Mutations in a minibinder against the B5 domain of phenylalanine-tRNA ligase

The target was the B5 domain of the phenylalanine-tRNA ligase beta subunit from Parasynechococcus marenigrum. The site was formed mostly by helices and loops, with a patch of leucine, isoleucine and phenylalanine side chains beside a group of acidic residues.

Target sequence: ADASSVLLRRNALHQLLGPIEDEEGSSDLADAVVEQCLTALGSELSPSDEGWNVIAPPSRRLDLAREIDLIEEVARLVGFDRFGA

Starting minibinder, 94 residues: GFSPAELAAREGYAREMERDPRAAVRFLIRLAEETLAEQPDDEEVRKLVRRARKWQRLAERIRGALENAGVVSSVLDTIVELERLLRELRAARQ

Backbone model:
Amino acid sequence: ADASSVLLRRNALHQLLGPIEDEEGSSDLADAVVEQCLTALGSELSPSDEGWNVIAPPSRRLDLAREIDLIEEVARLVGFDRFGA
Amino acid sequence: GFSPAELAAREGYAREMERDPRAAVRFLIRLAEETLAEQPDDEEVRKLVRRARKWQRLAERIRGALENAGVVSSVLDTIVELERLLRELRAARQ
């Protein structure tokens, strides 16, 4: 794999963040929303069986170097308060 | 990678974190603040401090974060990295 490419696994994201909890109920964060967050960061995405291979923009590569960095960034963009508060 | 001494320290921190995960996060933040005070404009210092605060936010805002193996590993790695960096910064002031 490219040294700048990070695999974001769908199951790792859901295991850490848990479901979105709204007045309508509880559901896992939709793949489309994850993709929207990562694209909004300026990342290039390619699909994988486990989730996405993510190449952060040059300005973010030191910040977004590991899977956990990407998960935190998604949580931040979605809003931390939406996850099982 | 980490040196043998750093891996031994990491294992010790891992045992402490199992006993008291929130104390480990408090230690991480104290260490980050100490390192920032040493060289507030150093690029690597700033990046590790931002990383430490990310783990703090996850621990504070996401239920069960400190039971997550990835978060635990990230906290431990960052503690060891900050100790290394602080040691290097202090040595460079000689």

All structures and binding outcomes described here were computed rather than measured.

In the starting model, binder helix 3 supplied K54, R57 and R61, which formed salt bridges with target D69, E72 and D81, respectively. Binder W55 and L58 on that helix, I62 and N68 in the following loop, and V71 on helix 4 lay against the nonpolar patch of target L16, L17, I68, F80 and F83. Each design was compared with the baseline, meaning the best design up to that point.

The first mutation, K to G at position 47, ranked higher and became the baseline. The helix 3 lysine had only grazed target L62, and glycine made no lasting contact, so the contacts did not explain the gain.

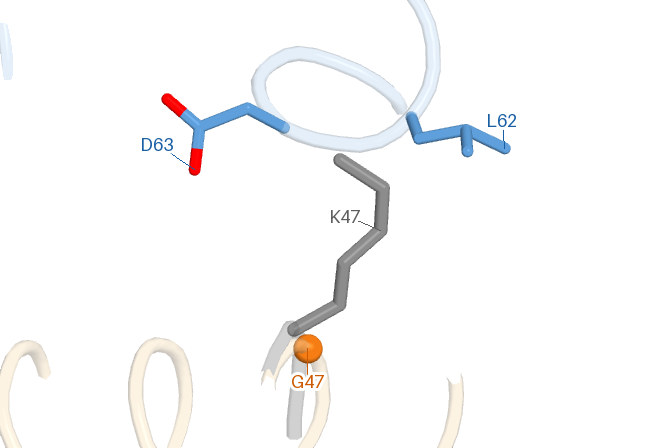
K to G at position 47 near target L62 and D63, with the old side chain in gray, the new residue in orange and target residues in blue. In every panel, a dashed line is a polar contact in that particular model; the text counts only contacts that most of the models share.

N to D at position 68 was predicted to be strongly deleterious. The loop asparagine had rested against target L16, and with aspartate the binder could not be placed reliably. The two residues are similar in size, so the likely cost was a charge against a nonpolar surface.

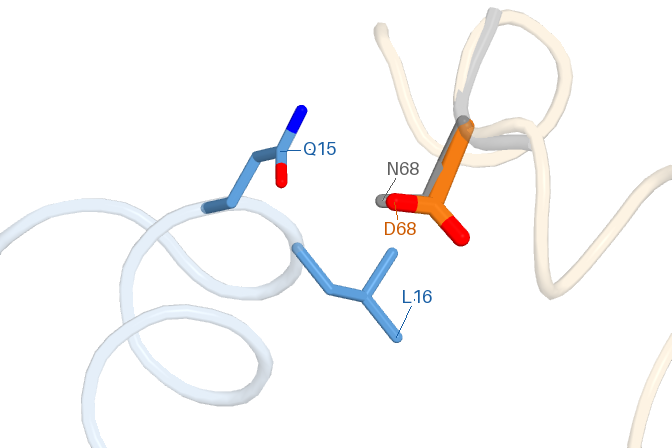
N to D at position 68, overlaid on the baseline pose, with target Q15 and L16.

With R to Y at position 63, predicted affinity decreased sharply. This loop arginine had only brushed target L16, E21 and G84, yet the variant had no dependable binding mode. Such light contacts did not account for the loss, which may have involved the shape of the loop.

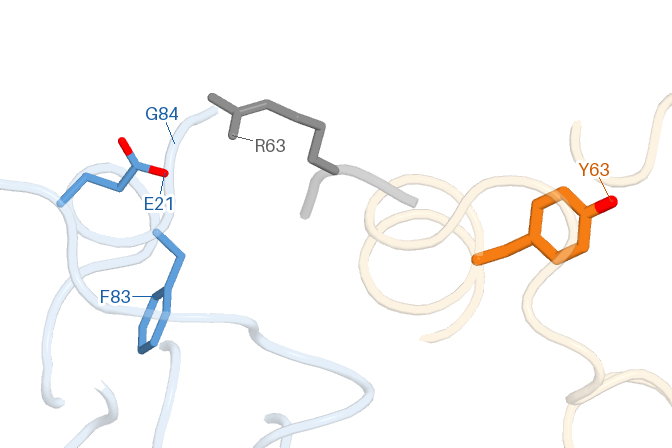
R to Y at position 63, overlaid on the baseline pose, with target E21, F83 and G84.

A design combining R to L at position 57 with S to D at position 74 ranked far lower, and its pose was uncertain. Leucine could not keep the salt bridge to target E72, while aspartate added a charge on helix 4 where serine had lightly touched target I68. Either could have been responsible.

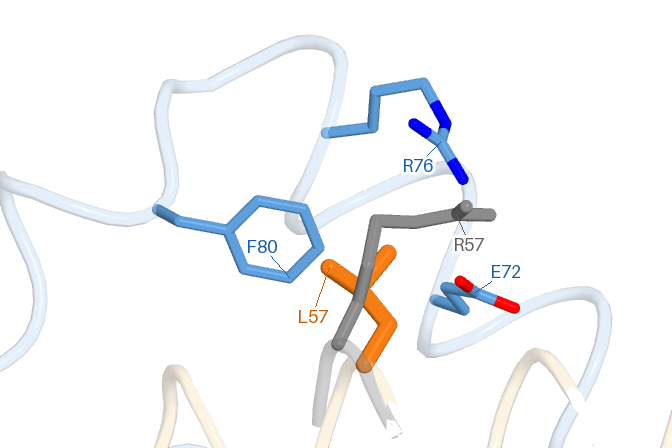
R to L at position 57, with target E72, R76 and F80.

Pairing I to F at position 62 with N to M at position 68 greatly decreased predicted affinity. Binder I62 had nestled among target L16, L17, F80 and F83, with binder N68 also against L16. No convincing complex emerged. An aromatic ring may have been too bulky for that space, but its effect was not separated from the methionine's.

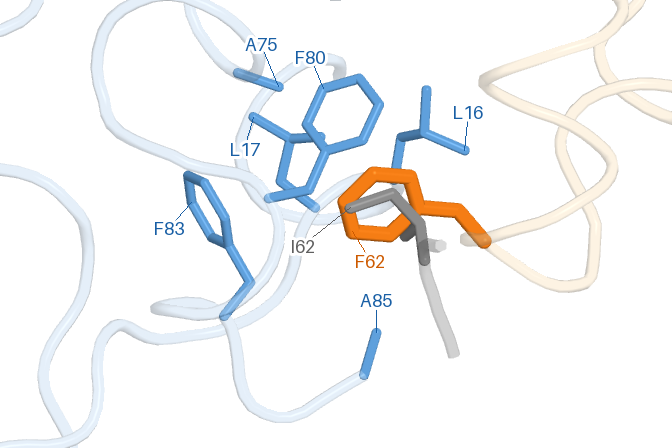
I to F at position 62, with target residues including L16, L17, F80 and F83.

A to Y at position 65, together with V to S at position 71, ranked far below the baseline. The loop alanine had skimmed target L16, and the valine had packed against target L16 and I68. The variant's placement was unreliable, and crowding by tyrosine or loss of the valine's nonpolar surface could each explain that.

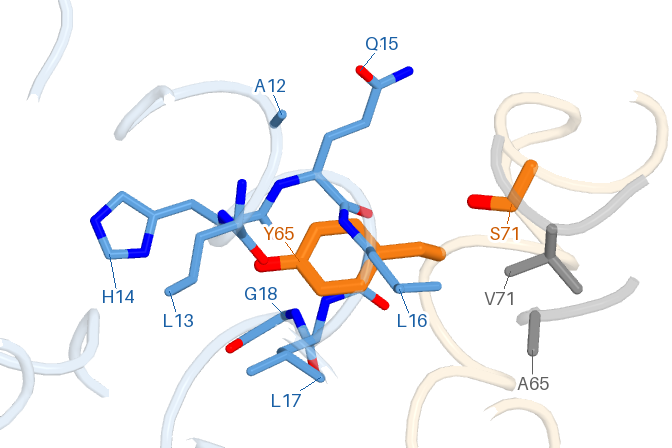
A to Y at position 65 and V to S at position 71, overlaid on the baseline pose, with target A12 through G18.

R to E at position 63 was predicted to be highly deleterious and left the binding mode unresolved. The arginine had been near target E21, so repulsion was conceivable. However, uncharged tyrosine had also ranked far lower, so charge alone could not explain this position.

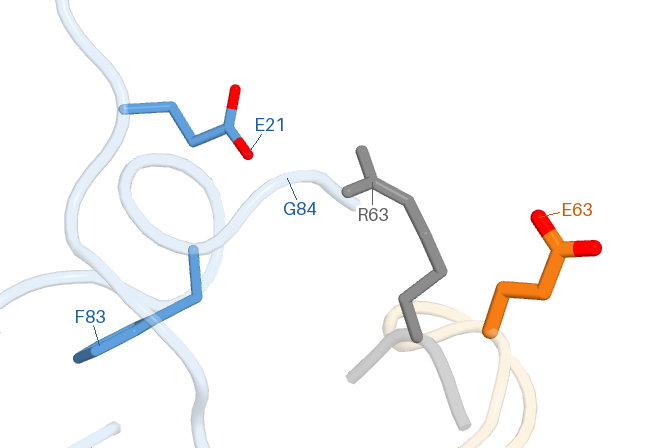
R to E at position 63, overlaid on the baseline pose, with target E21, F83 and G84.

After L to K at position 58, predicted affinity decreased steeply. The leucine had sat against target I68 and E72, and the lysine variant found no reliable pose. Although an acid was nearby, burying a charge in the middle of the interface probably cost more than a salt bridge could repay.

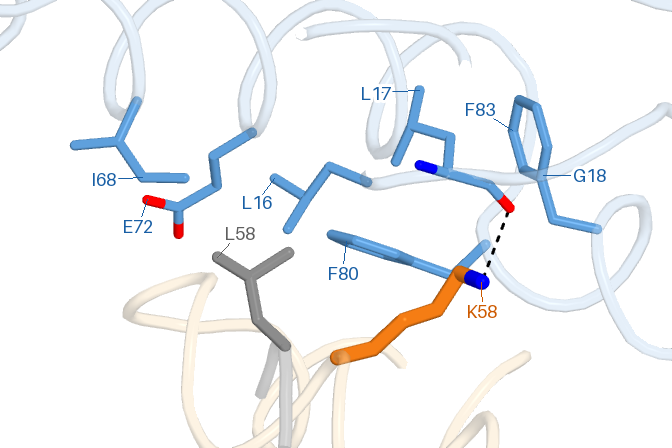
L to K at position 58, with target residues including L16, I68, E72 and F80.

V to I at position 75 was predicted to be neutral and was not kept. Neither side chain made steady contact with the target from this helix 4 position, so the extra carbon presumably had little to act on.

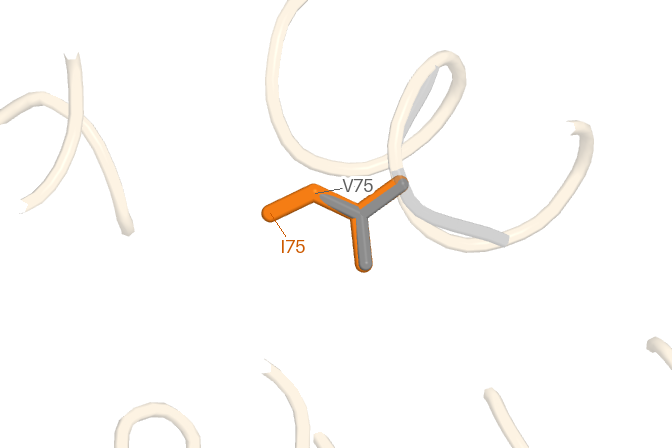
V to I at position 75, with no target residue close enough to be drawn.

The design with K to E at position 54 ranked much lower. The lysine had hydrogen bonded to the backbone of target D63, paired with D69 and leaned on E72. Glutamate cannot donate that hydrogen bond and would probably be repelled by these acids, consistent with the lack of a well-defined complex.

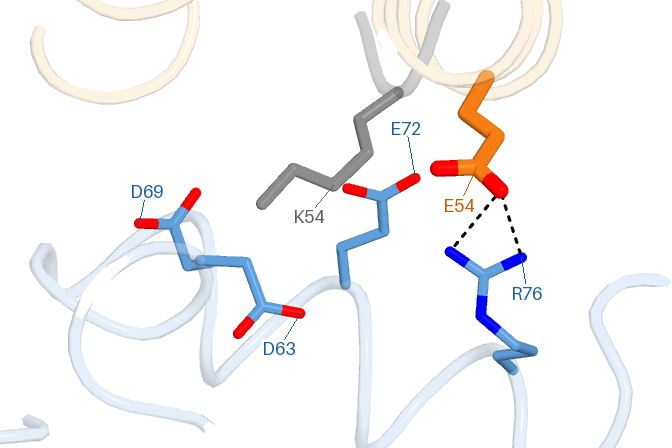
K to E at position 54, with target D63, D69, E72 and R76.

N to F at position 68 plus G to V at position 70 was predicted to be strongly deleterious. The asparagine had lain on target L16, and the helix 4 glycine had just reached target I68. The new contacts could not be modelled with confidence. Every design replacing N68 had ranked far lower, which cast suspicion on the phenylalanine without clearing the valine.

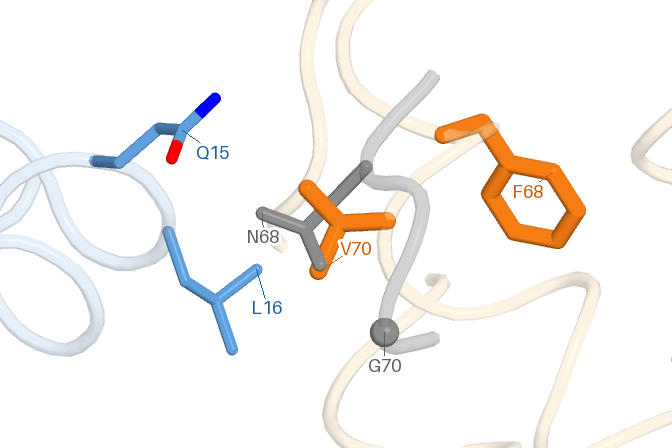
N to F at position 68 and G to V at position 70, overlaid on the baseline pose, with target Q15 and L16.

V to I at position 71 brought a large decrease in predicted affinity. Valine had fitted against target L16 and I68, and one added carbon left the pose in doubt. The same swap had been neutral at position 75, suggesting that space here was tight.

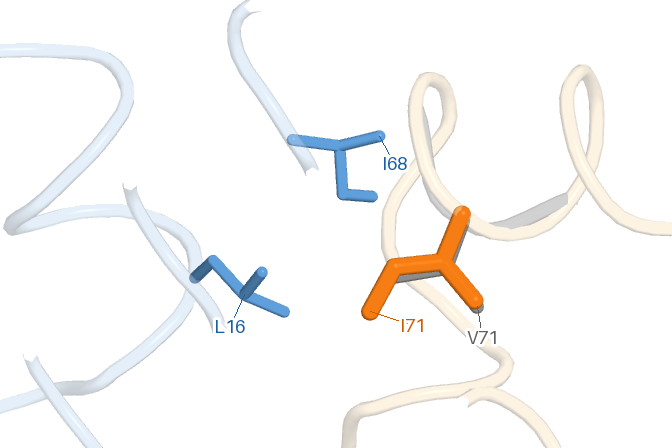
V to I at position 71, overlaid on the baseline pose, with target L16 and I68.

On its own, V to S at position 71 ranked far lower, again without a trustworthy pose. Small, polar serine probably could not cover target L16 and I68. Taken with the isoleucine result, this suggested that both size and hydrophobicity mattered. It also meant the earlier double mutation said little about tyrosine at position 65.

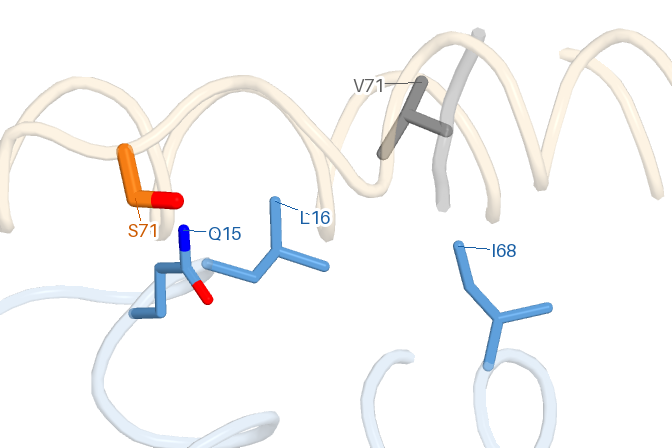
V to S at position 71, overlaid on the baseline pose, with target Q15, L16 and I68.

Combining W to I at position 55 with R to P at position 63 increased predicted affinity, and both joined G47 in the baseline. Tryptophan had packed against target I68, whereas isoleucine made no steady contact, and the proline lightly touched target F83 and G84. Elsewhere, binder K54 traded its salt bridge with target D69 for packing against D69 and E73, binder S74 settled against target I68, and binder I62 lost its packing with target L16. Proline may have stiffened the loop in a way tyrosine and glutamate could not, or removing the tryptophan may have let the helices shift. Neither mutation was tested alone.

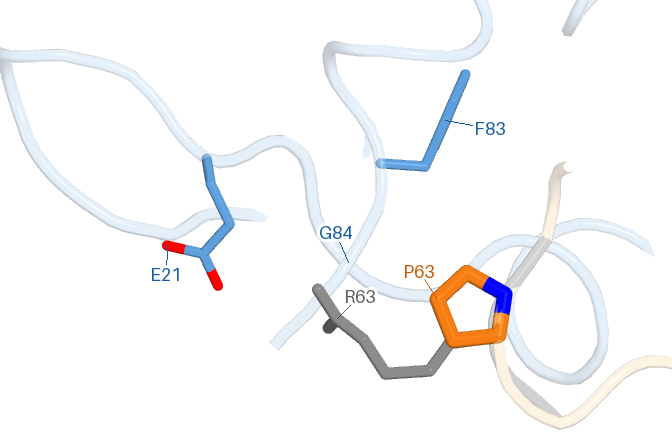
R to P at position 63, with target E21, F83 and G84.

E to P at position 43 left the ranking about the same and was not carried forward. Both residues only grazed target L62, so this end of helix 3 apparently contributed little to the interface.

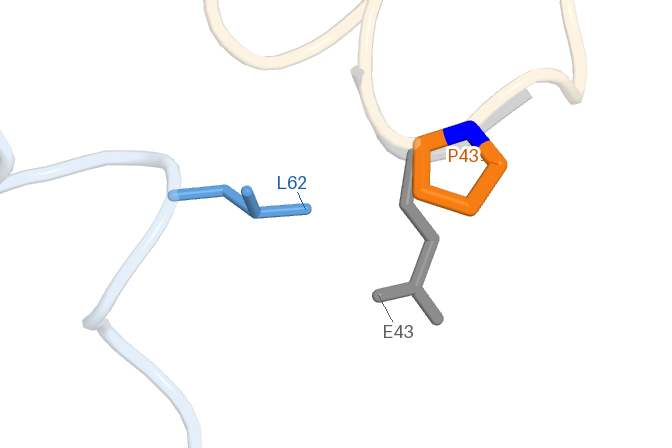
E to P at position 43, with target L62.

For A to K at position 65, the predicted effect was strongly deleterious. Alanine had made slight contact with target L16, and the variant could not be positioned with any certainty. A long, charged side chain may have been hard to accommodate between the loop and that leucine.

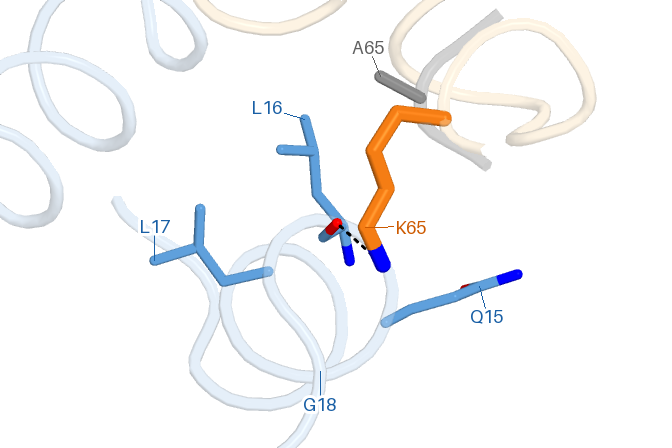
A to K at position 65, with target Q15, L16, L17 and G18.

G to L at position 70 was predicted to be beneficial and was kept. Glycine had no steady target contact in this baseline, while leucine packed against target E67 and I68, probably extending the buried nonpolar surface. The earlier valine here had a different shape and came with F68 on an older baseline, so it had not shown that glycine was required.

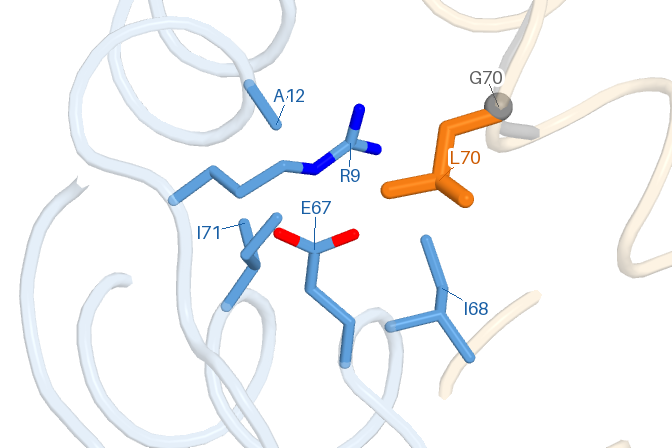
G to L at position 70, with target R9, A12, E67, I68 and I71.

The best design overall carried G47, I55, P63 and L70. It ranked far higher than the start, and its interface was predicted with confidence.

Final sequence: GFSPAELAAREGYAREMERDPRAAVRFLIRLAEETLAEQPDDEEVRGLVRRARKIQRLAERIPGALENALVVSSVLDTIVELERLLRELRAARQ

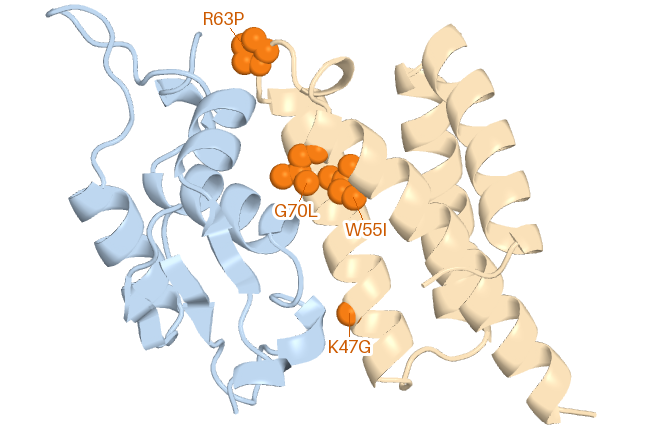
The whole final complex, with the target in pale blue, the binder in pale orange and side chains that differ from the start as orange spheres.

The predictions favored a binder with positive side chains along helix 3, facing the target's acids. In the final model, binder K54 paired with target D63 and E73, R57 with target E72, R61 with target D81, and R51 with target D69 despite the nearby target R66. They also favored closely fitted aliphatic residues over the nonpolar patch: leucine at 58, isoleucine at 62 against target L16, L17, F80 and F83, leucine at 70 against target I68, and valine at 71 against target L16. Around these, the preferred binder residues were A65, N68 and S74, along with G47 and the combination of I55 and P63. The predictions argued against an acid at 54 or 68, lysine at 58 or 65, tyrosine or glutamate at 63, and either a bulkier or a small polar side chain at 71.